Student: A lone tryptophan sits near the C-terminus of this target, an importin subunit alpha-1-like protein from Trifolium pratense. The binder is a nanobody, numbered sequentially along its chain.

Target: MKLISPLLDLTKSESDIKEVAACVIYNVTRGSSEQMMSLPGKESIEVLCELLSSTDQKILESCLKGLDNLLANSAMAEIFFEMVDESVLDYGGVIDKLIALKKHDNTEIGDMAKKIEDKWIAH

Starting nanobody: QLQLVESGGGLVQAGGSMRLSCAASGTSRYIIMGWHRQAPGKQRELVAKIHRGMTKYDDSVKGRFTISRDNTKNTVYLQMNSLKVEDTAVYYCAALVLTDGRERYWGQGTQVTVSS

Predicted structure:
Amino acid sequence: MKLISPLLDLTKSESDIKEVAACVIYNVTRGSSEQMMSLPGKESIEVLCELLSSTDQKILESCLKGLDNLLANSAMAEIFFEMVDESVLDYGGVIDKLIALKKHDNTEIGDMAKKIEDKWIAH
Amino acid sequence: QLQLVESGGGLVQAGGSMRLSCAASGTSRYIIMGWHRQAPGKQRELVAKIHRGMTKYDDSVKGRFTISRDNTKNTVYLQMNSLKVEDTAVYYCAALVLTDGRERYWGQGTQVTVSS
Repeated sequence: MKLISPLLDLTKSESDIKEVAACVIYNVTRGSSEQMMSLPGKESIEVLCELLSSTDQKILESCLKGLDNLLANSAMAEIFFEMVDESVLDYGGVIDKLIALKKHDNTEIGDMAKKIEDKWIAH
Repeated sequence: QLQLVESGGGLVQAGGSMRLSCAASGTSRYIIMGWHRQAPGKQRELVAKIHRGMTKYDDSVKGRFTISRDNTKNTVYLQMNSLKVEDTAVYYCAALVLTDGRERYWGQGTQVTVSS
């Protein structure tokens, strides 16, 4: 998607654009391997991880499913691994967000967060 | 709860090799395991880490050091080849464990001394 990088640049200034970007990223991860590989890896993962603090369950679903799809790629997994390592010392990082989401009132959201943790964070 | 016990340190000549081991005891799921080192008068720095088979190394040790994990023994290894005097440090094993939250554990450290 040749418009993904400009969209991600806009997310730095507006939260509504971040939510649209998360949906776009998720939909691209459901497409062809070529489409997924065209995503700007670091920016895509950063947007999805940032929005794990959202109160909108549709946004949370997009972020969690999008992350699960992206992390099957080893380069994306390496970027995420660095973010996990950094969040060891950082309150409000991706580890803390996933811990909070596992306790979400909607058990489907909680189950998705636990899947990310079990599959991509814990050994 | 979780205990990390390092072994394998000691004195070695420059150009030599050494293998460090870190045995974890306890019943915890790990997120990340790794090695840090602290040279005299310096800050503790990351040497290598392993997360689900994916490895990352400090630039100063790439190509010389290899981190690996034996899940059946709950043990992480650091193979150190082509050792240099500047590798002299106390080496610490570290683990990030996932329980109700997250906890980081350190071993007591093992001295590695590389003589010229």

Tutor: Every structure and binding effect here comes from computational prediction, not from laboratory measurement. The starting nanobody has no reliable placement on the target. It is our first template, meaning the best design so far.

Student: Does Tyr30Ala, in CDR1, send binding up, down or leave it flat?

Tutor: Down, by prediction. Neither version docks convincingly, so no contact explains the cost of removing the ring.

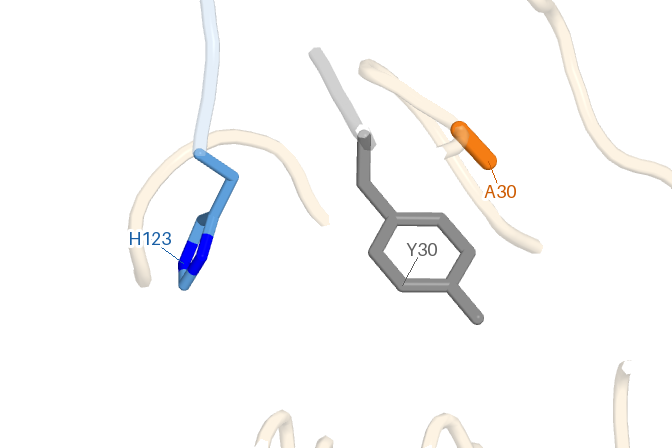
Tyr30Ala is shown with target His123, with the old side chain gray, the new one orange and the target blue. Each close-up shows one of several predicted models, with close polar atoms joined by dashes; the text follows the consensus of the predictions, so the two can differ.

Student: Is Lys56Met, in CDR2, an improvement over the template?

Tutor: No, it's a predicted step backward. Methionine keeps a long side chain and drops the positive charge, but with the placement still uncertain, the cause is unclear.

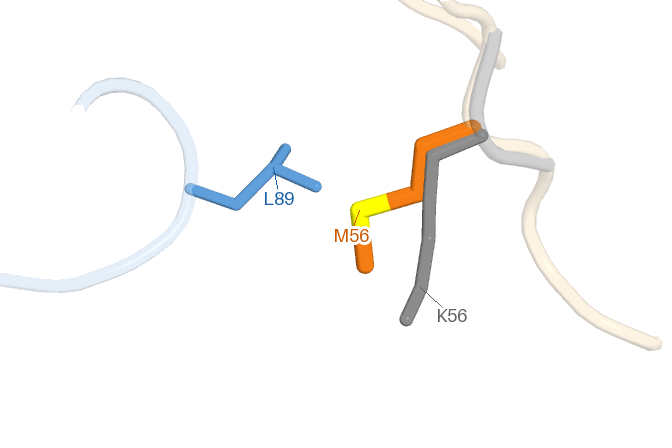
Lys56Met is shown with target Leu89, the old binder laid onto the new pose.

Student: Does Met54Gly, also in CDR2, gain or lose affinity?

Tutor: It gains a great deal of predicted affinity and becomes the template. Gly54 makes no lasting contact with the target, so the benefit is probably indirect. Glycine may remove obstructing bulk or let the loop turn differently.

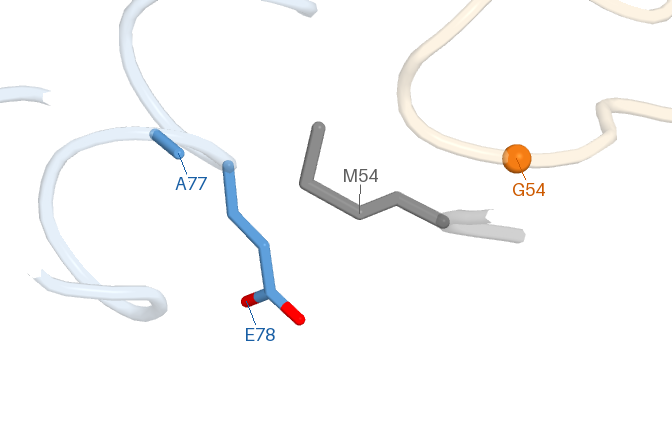
Met54Gly is shown with target Ala77 and Glu78.

Student: Would the nanobody bind better or worse after Tyr30Phe with His51Met?

Tutor: Far better, the model says, and both mutations join Gly54 in the template. Binder residue 30 loses its hydroxyl but keeps a backbone-to-backbone hydrogen bond with target His123. In CDR2, His51 rests against target Phe81, whereas the flexible, nonpolar Met51 lies against target Val84 and Asp85. Binder Arg52 also leaves target Lys119. The contacts change more at position 51, but neither mutation can be credited separately.

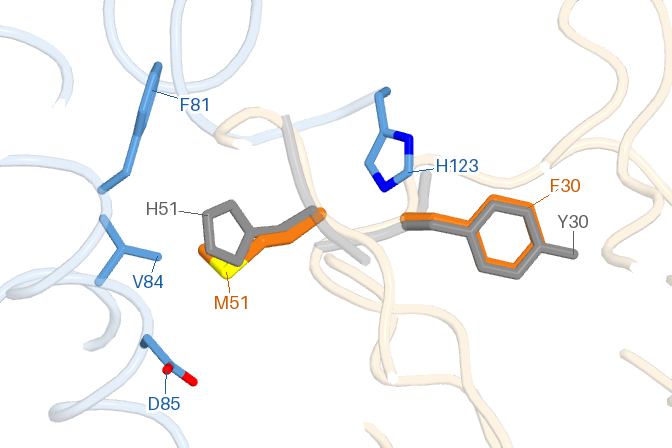
His51Met and Tyr30Phe are shown with target Phe81, Val84, Asp85 and His123.

Student: Up, down or flat for Glu103Arg, in CDR3?

Tutor: Sharply down in the prediction. Neither side chain holds a steady contact with the target, so contacts don't explain it. Reversing the charge might disturb the loop, which already has arginines on both sides of this position.

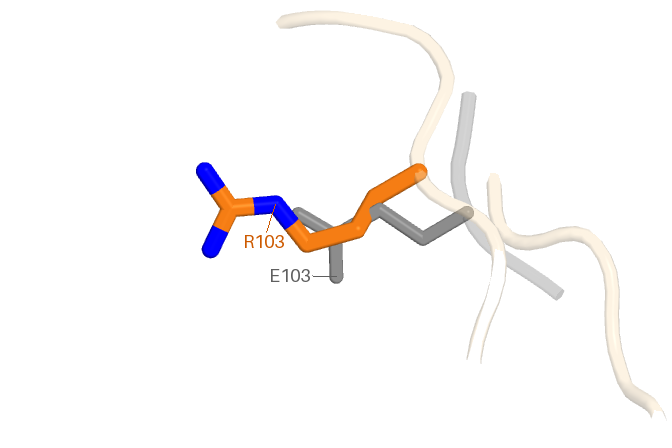
Glu103Arg is shown with no target residue close enough to draw.

Student: Does Arg52Gln, in CDR2, improve on the template?

Tutor: No, it's a large computed step backward. Arg52 lies against target Phe81 and Trp120, that lone tryptophan, and hydrogen-bonds to the backbone of target Ala122. With the shorter, neutral glutamine, the nanobody has no dependable placement. Arginine's long chain and flat, charged tip plausibly suit these aromatic rings.

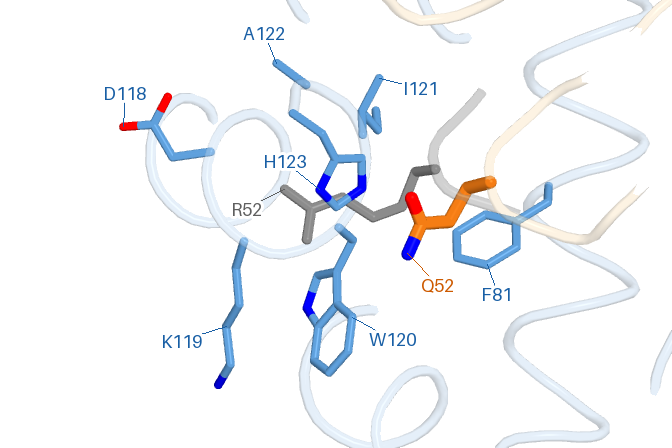
Arg52Gln is shown with target residues including Phe81, Trp120 and Ala122.

Student: Does Met51Phe with Lys56Arg gain or lose affinity?

Tutor: It loses predicted affinity heavily. Binder residue 51 moves from target Val84 and Asp85 to Glu78 and Phe81. Binder Lys56 forms salt bridges with target Glu82 and Asp85, while arginine pairs with Glu78 and Glu82. Binder Ile32 also trades target Val88 for Phe81. The larger side chains seem to draw the nanobody along the helix, though either could be responsible.

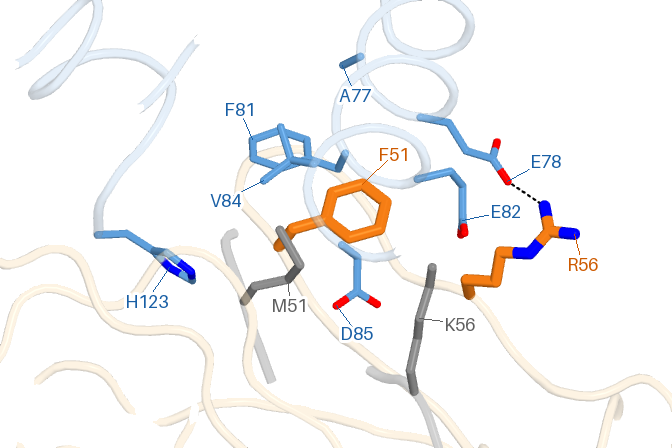
Met51Phe and Lys56Arg are shown with target residues including Glu78, Phe81, Glu82 and Asp85.

Student: Better or worse after Leu98Gly with Thr99Ile, in CDR3?

Tutor: Much worse, as modelled. Binder Leu98 nestles against target Ile99 and Glu117, while binder Thr99 only grazes target Lys102. The variant cannot be placed with confidence. Losing leucine's nonpolar bulk and loosening the loop is a plausible cause, but the added isoleucine may contribute.

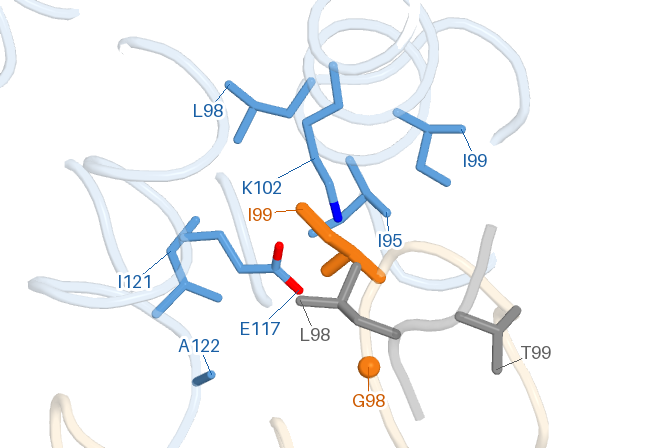
Leu98Gly and Thr99Ile are shown with target residues including Ile99, Lys102 and Glu117.

Student: Is binding up, down or flat with Asp100Ser?

Tutor: Predicted binding is far down. In CDR3, Asp100 just brushes target Ile99 and Lys103, and serine makes a backbone hydrogen bond to that lysine. Losing the negative charge near a positive one may outweigh the new bond.

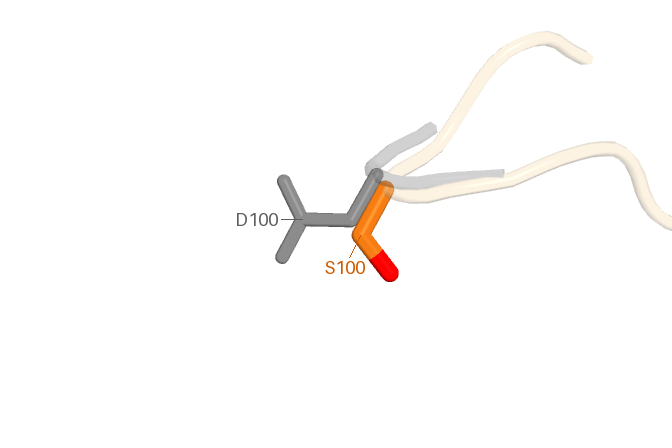
Asp100Ser is shown with no target residue close enough to draw.

Student: Is Gly53Thr, in CDR2, an improvement?

Tutor: No, it's a big step backward in the model. Gly53 scarcely reaches target Phe81, whereas threonine presses on both Ala77 and Phe81. Other contacts appear too, but binder Ile32 loses target Val88, and binder Met51 exchanges target Val84 for Phe81. The new packing may come at the expense of a better fit elsewhere.

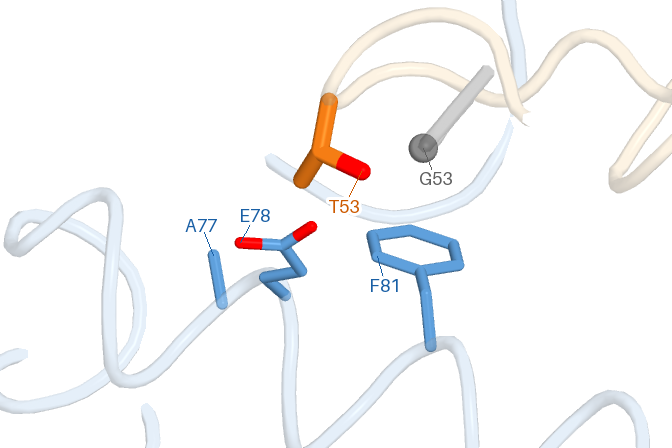
Gly53Thr is shown with target Ala77, Glu78 and Phe81.

Student: Does Ile50Asp with Gly53Ala gain or lose affinity?

Tutor: It is expected to lose a lot. In CDR2, Ile50 skims target His123 and aspartate hydrogen-bonds to it, while Ala53 settles against target Phe81. Across in CDR3, however, Leu96 loses target Val88, and Arg102 loses its bond to target Ser87 and its packing with target Tyr91. Those losses may be the cost, but neither mutation can be singled out.

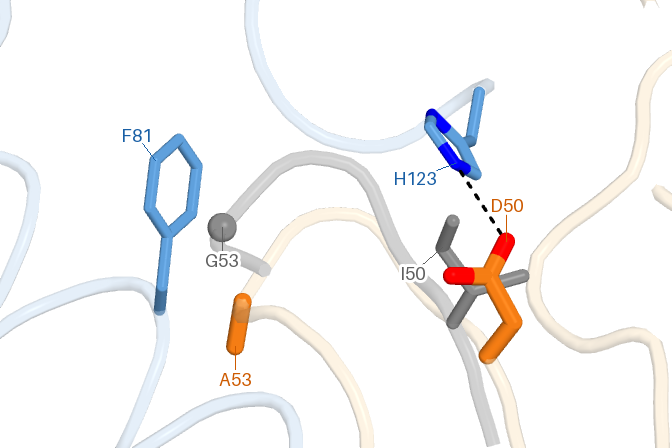
Gly53Ala and Ile50Asp are shown with target Phe81 and His123.

Student: Would binding be better or worse after Arg52Ile?

Tutor: Far worse, by prediction, and no convincing complex forms. Isoleucine is nonpolar, which might seem suitable for target Phe81 and Trp120. But it is short and branched, and its side chain cannot hydrogen-bond to target Ala122. Hydrophobicity alone appears insufficient.

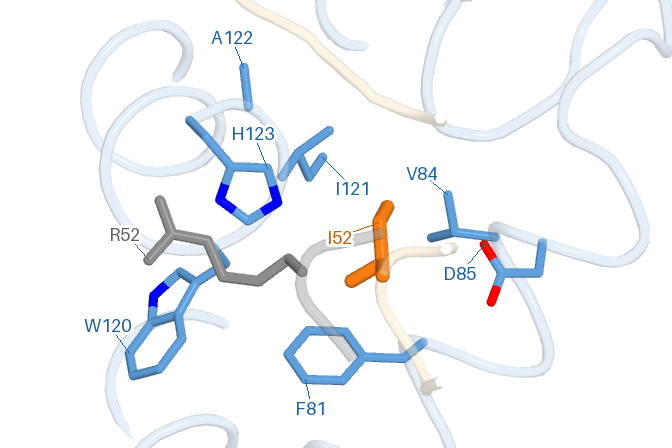
Arg52Ile is shown with target residues including Phe81, Trp120 and Ala122.

Student: Up, down or flat for Ile32Thr with Leu98Val?

Tutor: Steeply down, as computed. In CDR1, Ile32 sits against target Val88, which the smaller, more polar threonine hardly meets. In CDR3, valine keeps leucine's contact with target Glu117 but falls short of target Ile99. Both mutations thin the hydrophobic packing, and either or both could account for the loss.

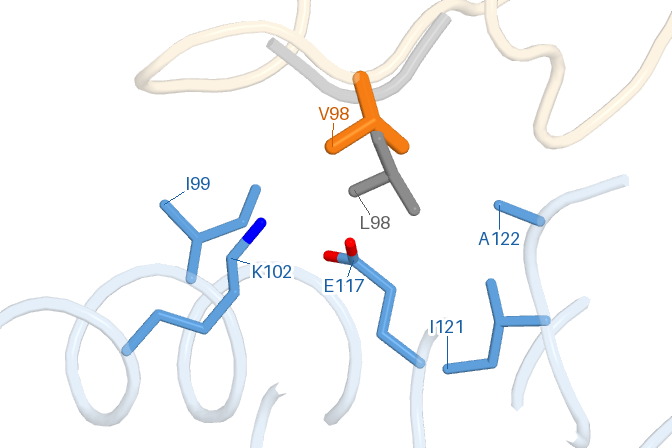
Leu98Val is shown with target residues including Ile99 and Glu117.

Student: Is Arg52Ala an improvement over the template?

Tutor: No, it's a major predicted setback, with no trustworthy docking. A methyl group cannot span target Phe81, Trp120 and Ala122. Polar, nonpolar and small replacements all fare badly, suggesting that arginine's combination of reach, charge and hydrogen bonding matters.

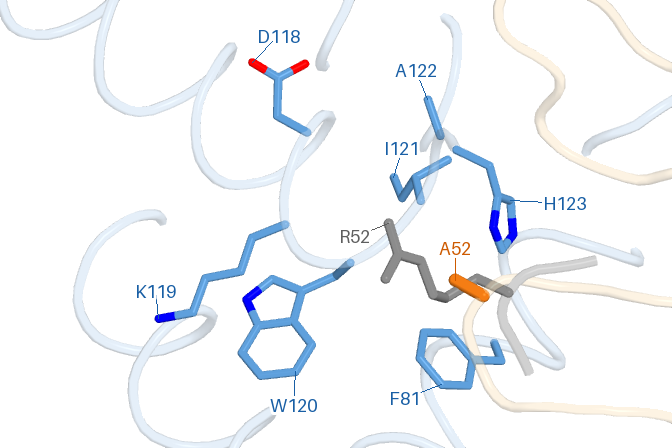
Arg52Ala is shown with target residues including Phe81, Trp120 and Ala122.

Student: Does Gly53His gain or lose affinity?

Tutor: It loses affinity in the model. Histidine makes fuller contact with target Phe81 than glycine does. Binder Arg52 adds target Lys119 and His123, and binder Thr99 gains a backbone hydrogen bond to target Lys102. These gains leave the decline unexplained.

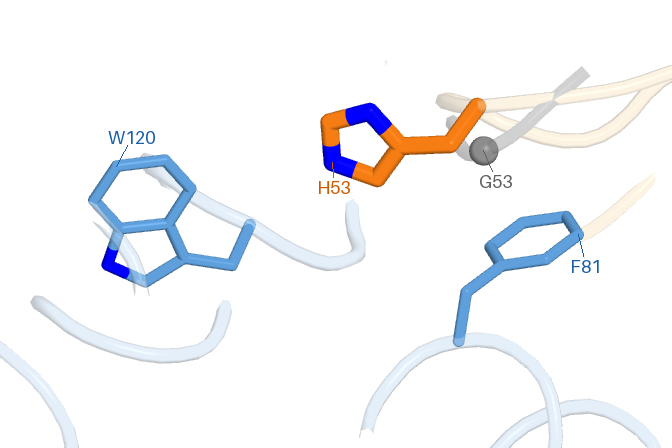
Gly53His is shown with target Phe81 and Trp120.

Student: Better or worse after Ile31Lys with Gly53Leu?

Tutor: Much worse, the prediction says, and the placement becomes uncertain. In CDR1, Ile31 tucks against target Ile95 and Ile121 and makes a backbone hydrogen bond to target His123. A charge would probably be costly among those nonpolar side chains. Leucine also adds bulk near target Phe81, however, so this variant alone cannot separate the two.

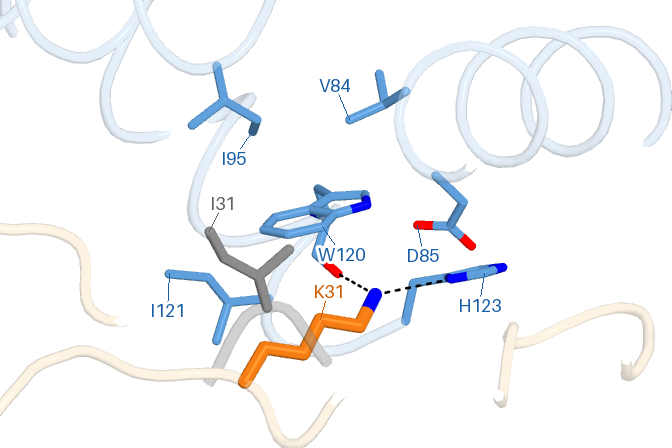
Ile31Lys is shown with target residues including Ile95, Ile121 and His123.

Student: Does Arg102Asn, in CDR3, move binding up, down or not at all?

Tutor: A long way down, by prediction. Binder Arg102 hydrogen-bonds to the target backbone at Ser87 and Val88, lies against target Val88, Tyr91 and Ile99, and forms a salt bridge with target Asp96. With asparagine, no reliable complex emerges, probably because it has neither the length nor the charge for that job.

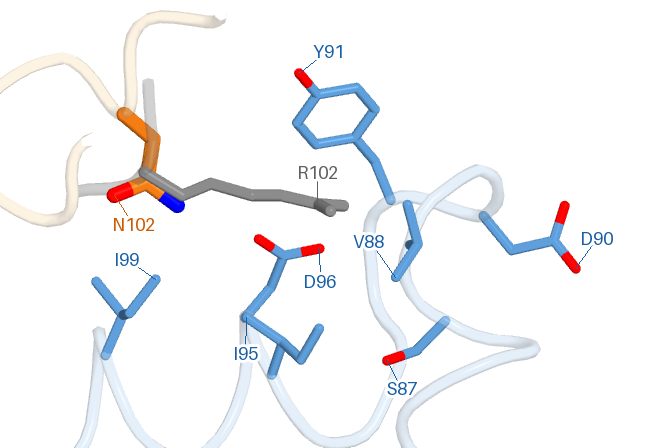
Arg102Asn, laid onto the template's pose, is shown with target residues including Val88, Tyr91 and Asp96.

Student: Does Arg29Tyr, in CDR1, improve on the template?

Tutor: No, it's a large modelled step backward. Arg29 forms salt bridges with target Glu117 and Asp118, although it also sits near the like charges of target Lys102 and Lys114. Neutral tyrosine leaves the docking unresolved, suggesting that the attraction is worth more than relief from the repulsion.

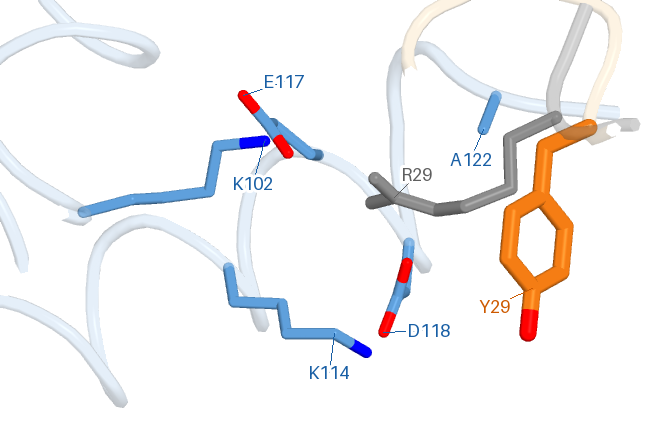
Arg29Tyr, laid onto the template's pose, is shown with target residues including Lys102, Lys114, Glu117 and Asp118.

Student: Does Gly53Leu by itself gain or lose affinity?

Tutor: Neither; predicted affinity is about the same, and the template keeps glycine. Where glycine only grazes target Phe81, leucine covers Ala77, Phe81 and Trp120. Binder Met51 gains target Phe81, while binder Arg52 gives it up and picks up target Lys119 and His123, so gains and losses may cancel. Since the smaller threonine fares far worse, size alone cannot explain this position. The result also points to Ile31Lys as the likely problem in the earlier pair.

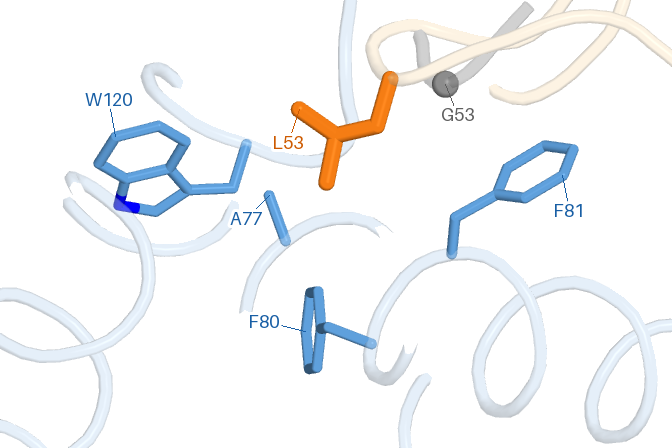
Gly53Leu is shown with target Ala77, Phe80, Phe81 and Trp120.

Student: Which design comes out best overall?

Tutor: The one carrying Tyr30Phe, His51Met and Met54Gly. It is predicted to bind far better than the start, with a confidently modelled interface.

Final nanobody: QLQLVESGGGLVQAGGSMRLSCAASGTSRFIIMGWHRQAPGKQRELVAKIMRGGTKYDDSVKGRFTISRDNTKNTVYLQMNSLKVEDTAVYYCAALVLTDGRERYWGQGTQVTVSS

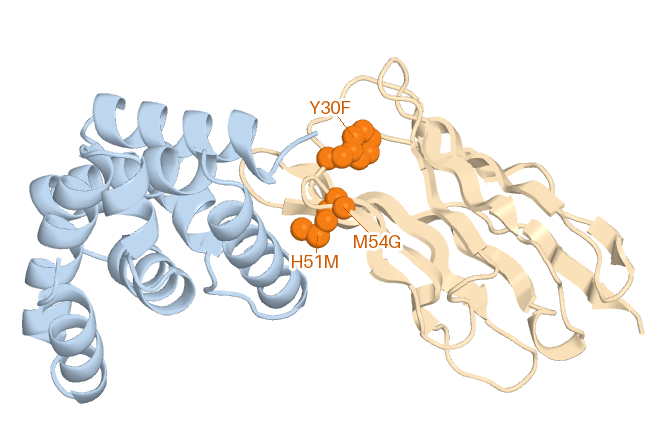
The whole final complex is shown with the target pale blue, the binder pale orange and the side chains that differ from the start as orange spheres.

Student: So what does this target want from a binder?

Tutor: The predictions favor an arginine in each binder loop: Arg29 for target Glu117 and Asp118, Arg52 for target Phe81, Trp120 and Ala122, and Arg102 for target Asp96 and the surface around Val88. Binder Lys49 and Lys56 add positive charge against target Asp85, with Lys56 also reaching target Glu82.

They also favor sizeable nonpolar binder side chains: Ile31 against target Ile95 and Ile121, Ile32 and Leu96 against target Val88, Met51 against target Val84, and Leu98 against target Ile99. The target's terminal His123 is held by hydrogen bonds from the binder backbone at Phe30 and Ile31 and from framework Arg69. Glycine is preferred to methionine at binder position 54, while position 53 accepts glycine or leucine.

They argue against replacing the three loop arginines at the interface, putting a charge at binder position 31, trimming the hydrophobic contacts, or giving up binder Asp100 and Glu103, little as those two touch the target. Extra contacts around target Phe81 are, on their own, no reason to expect tighter binding.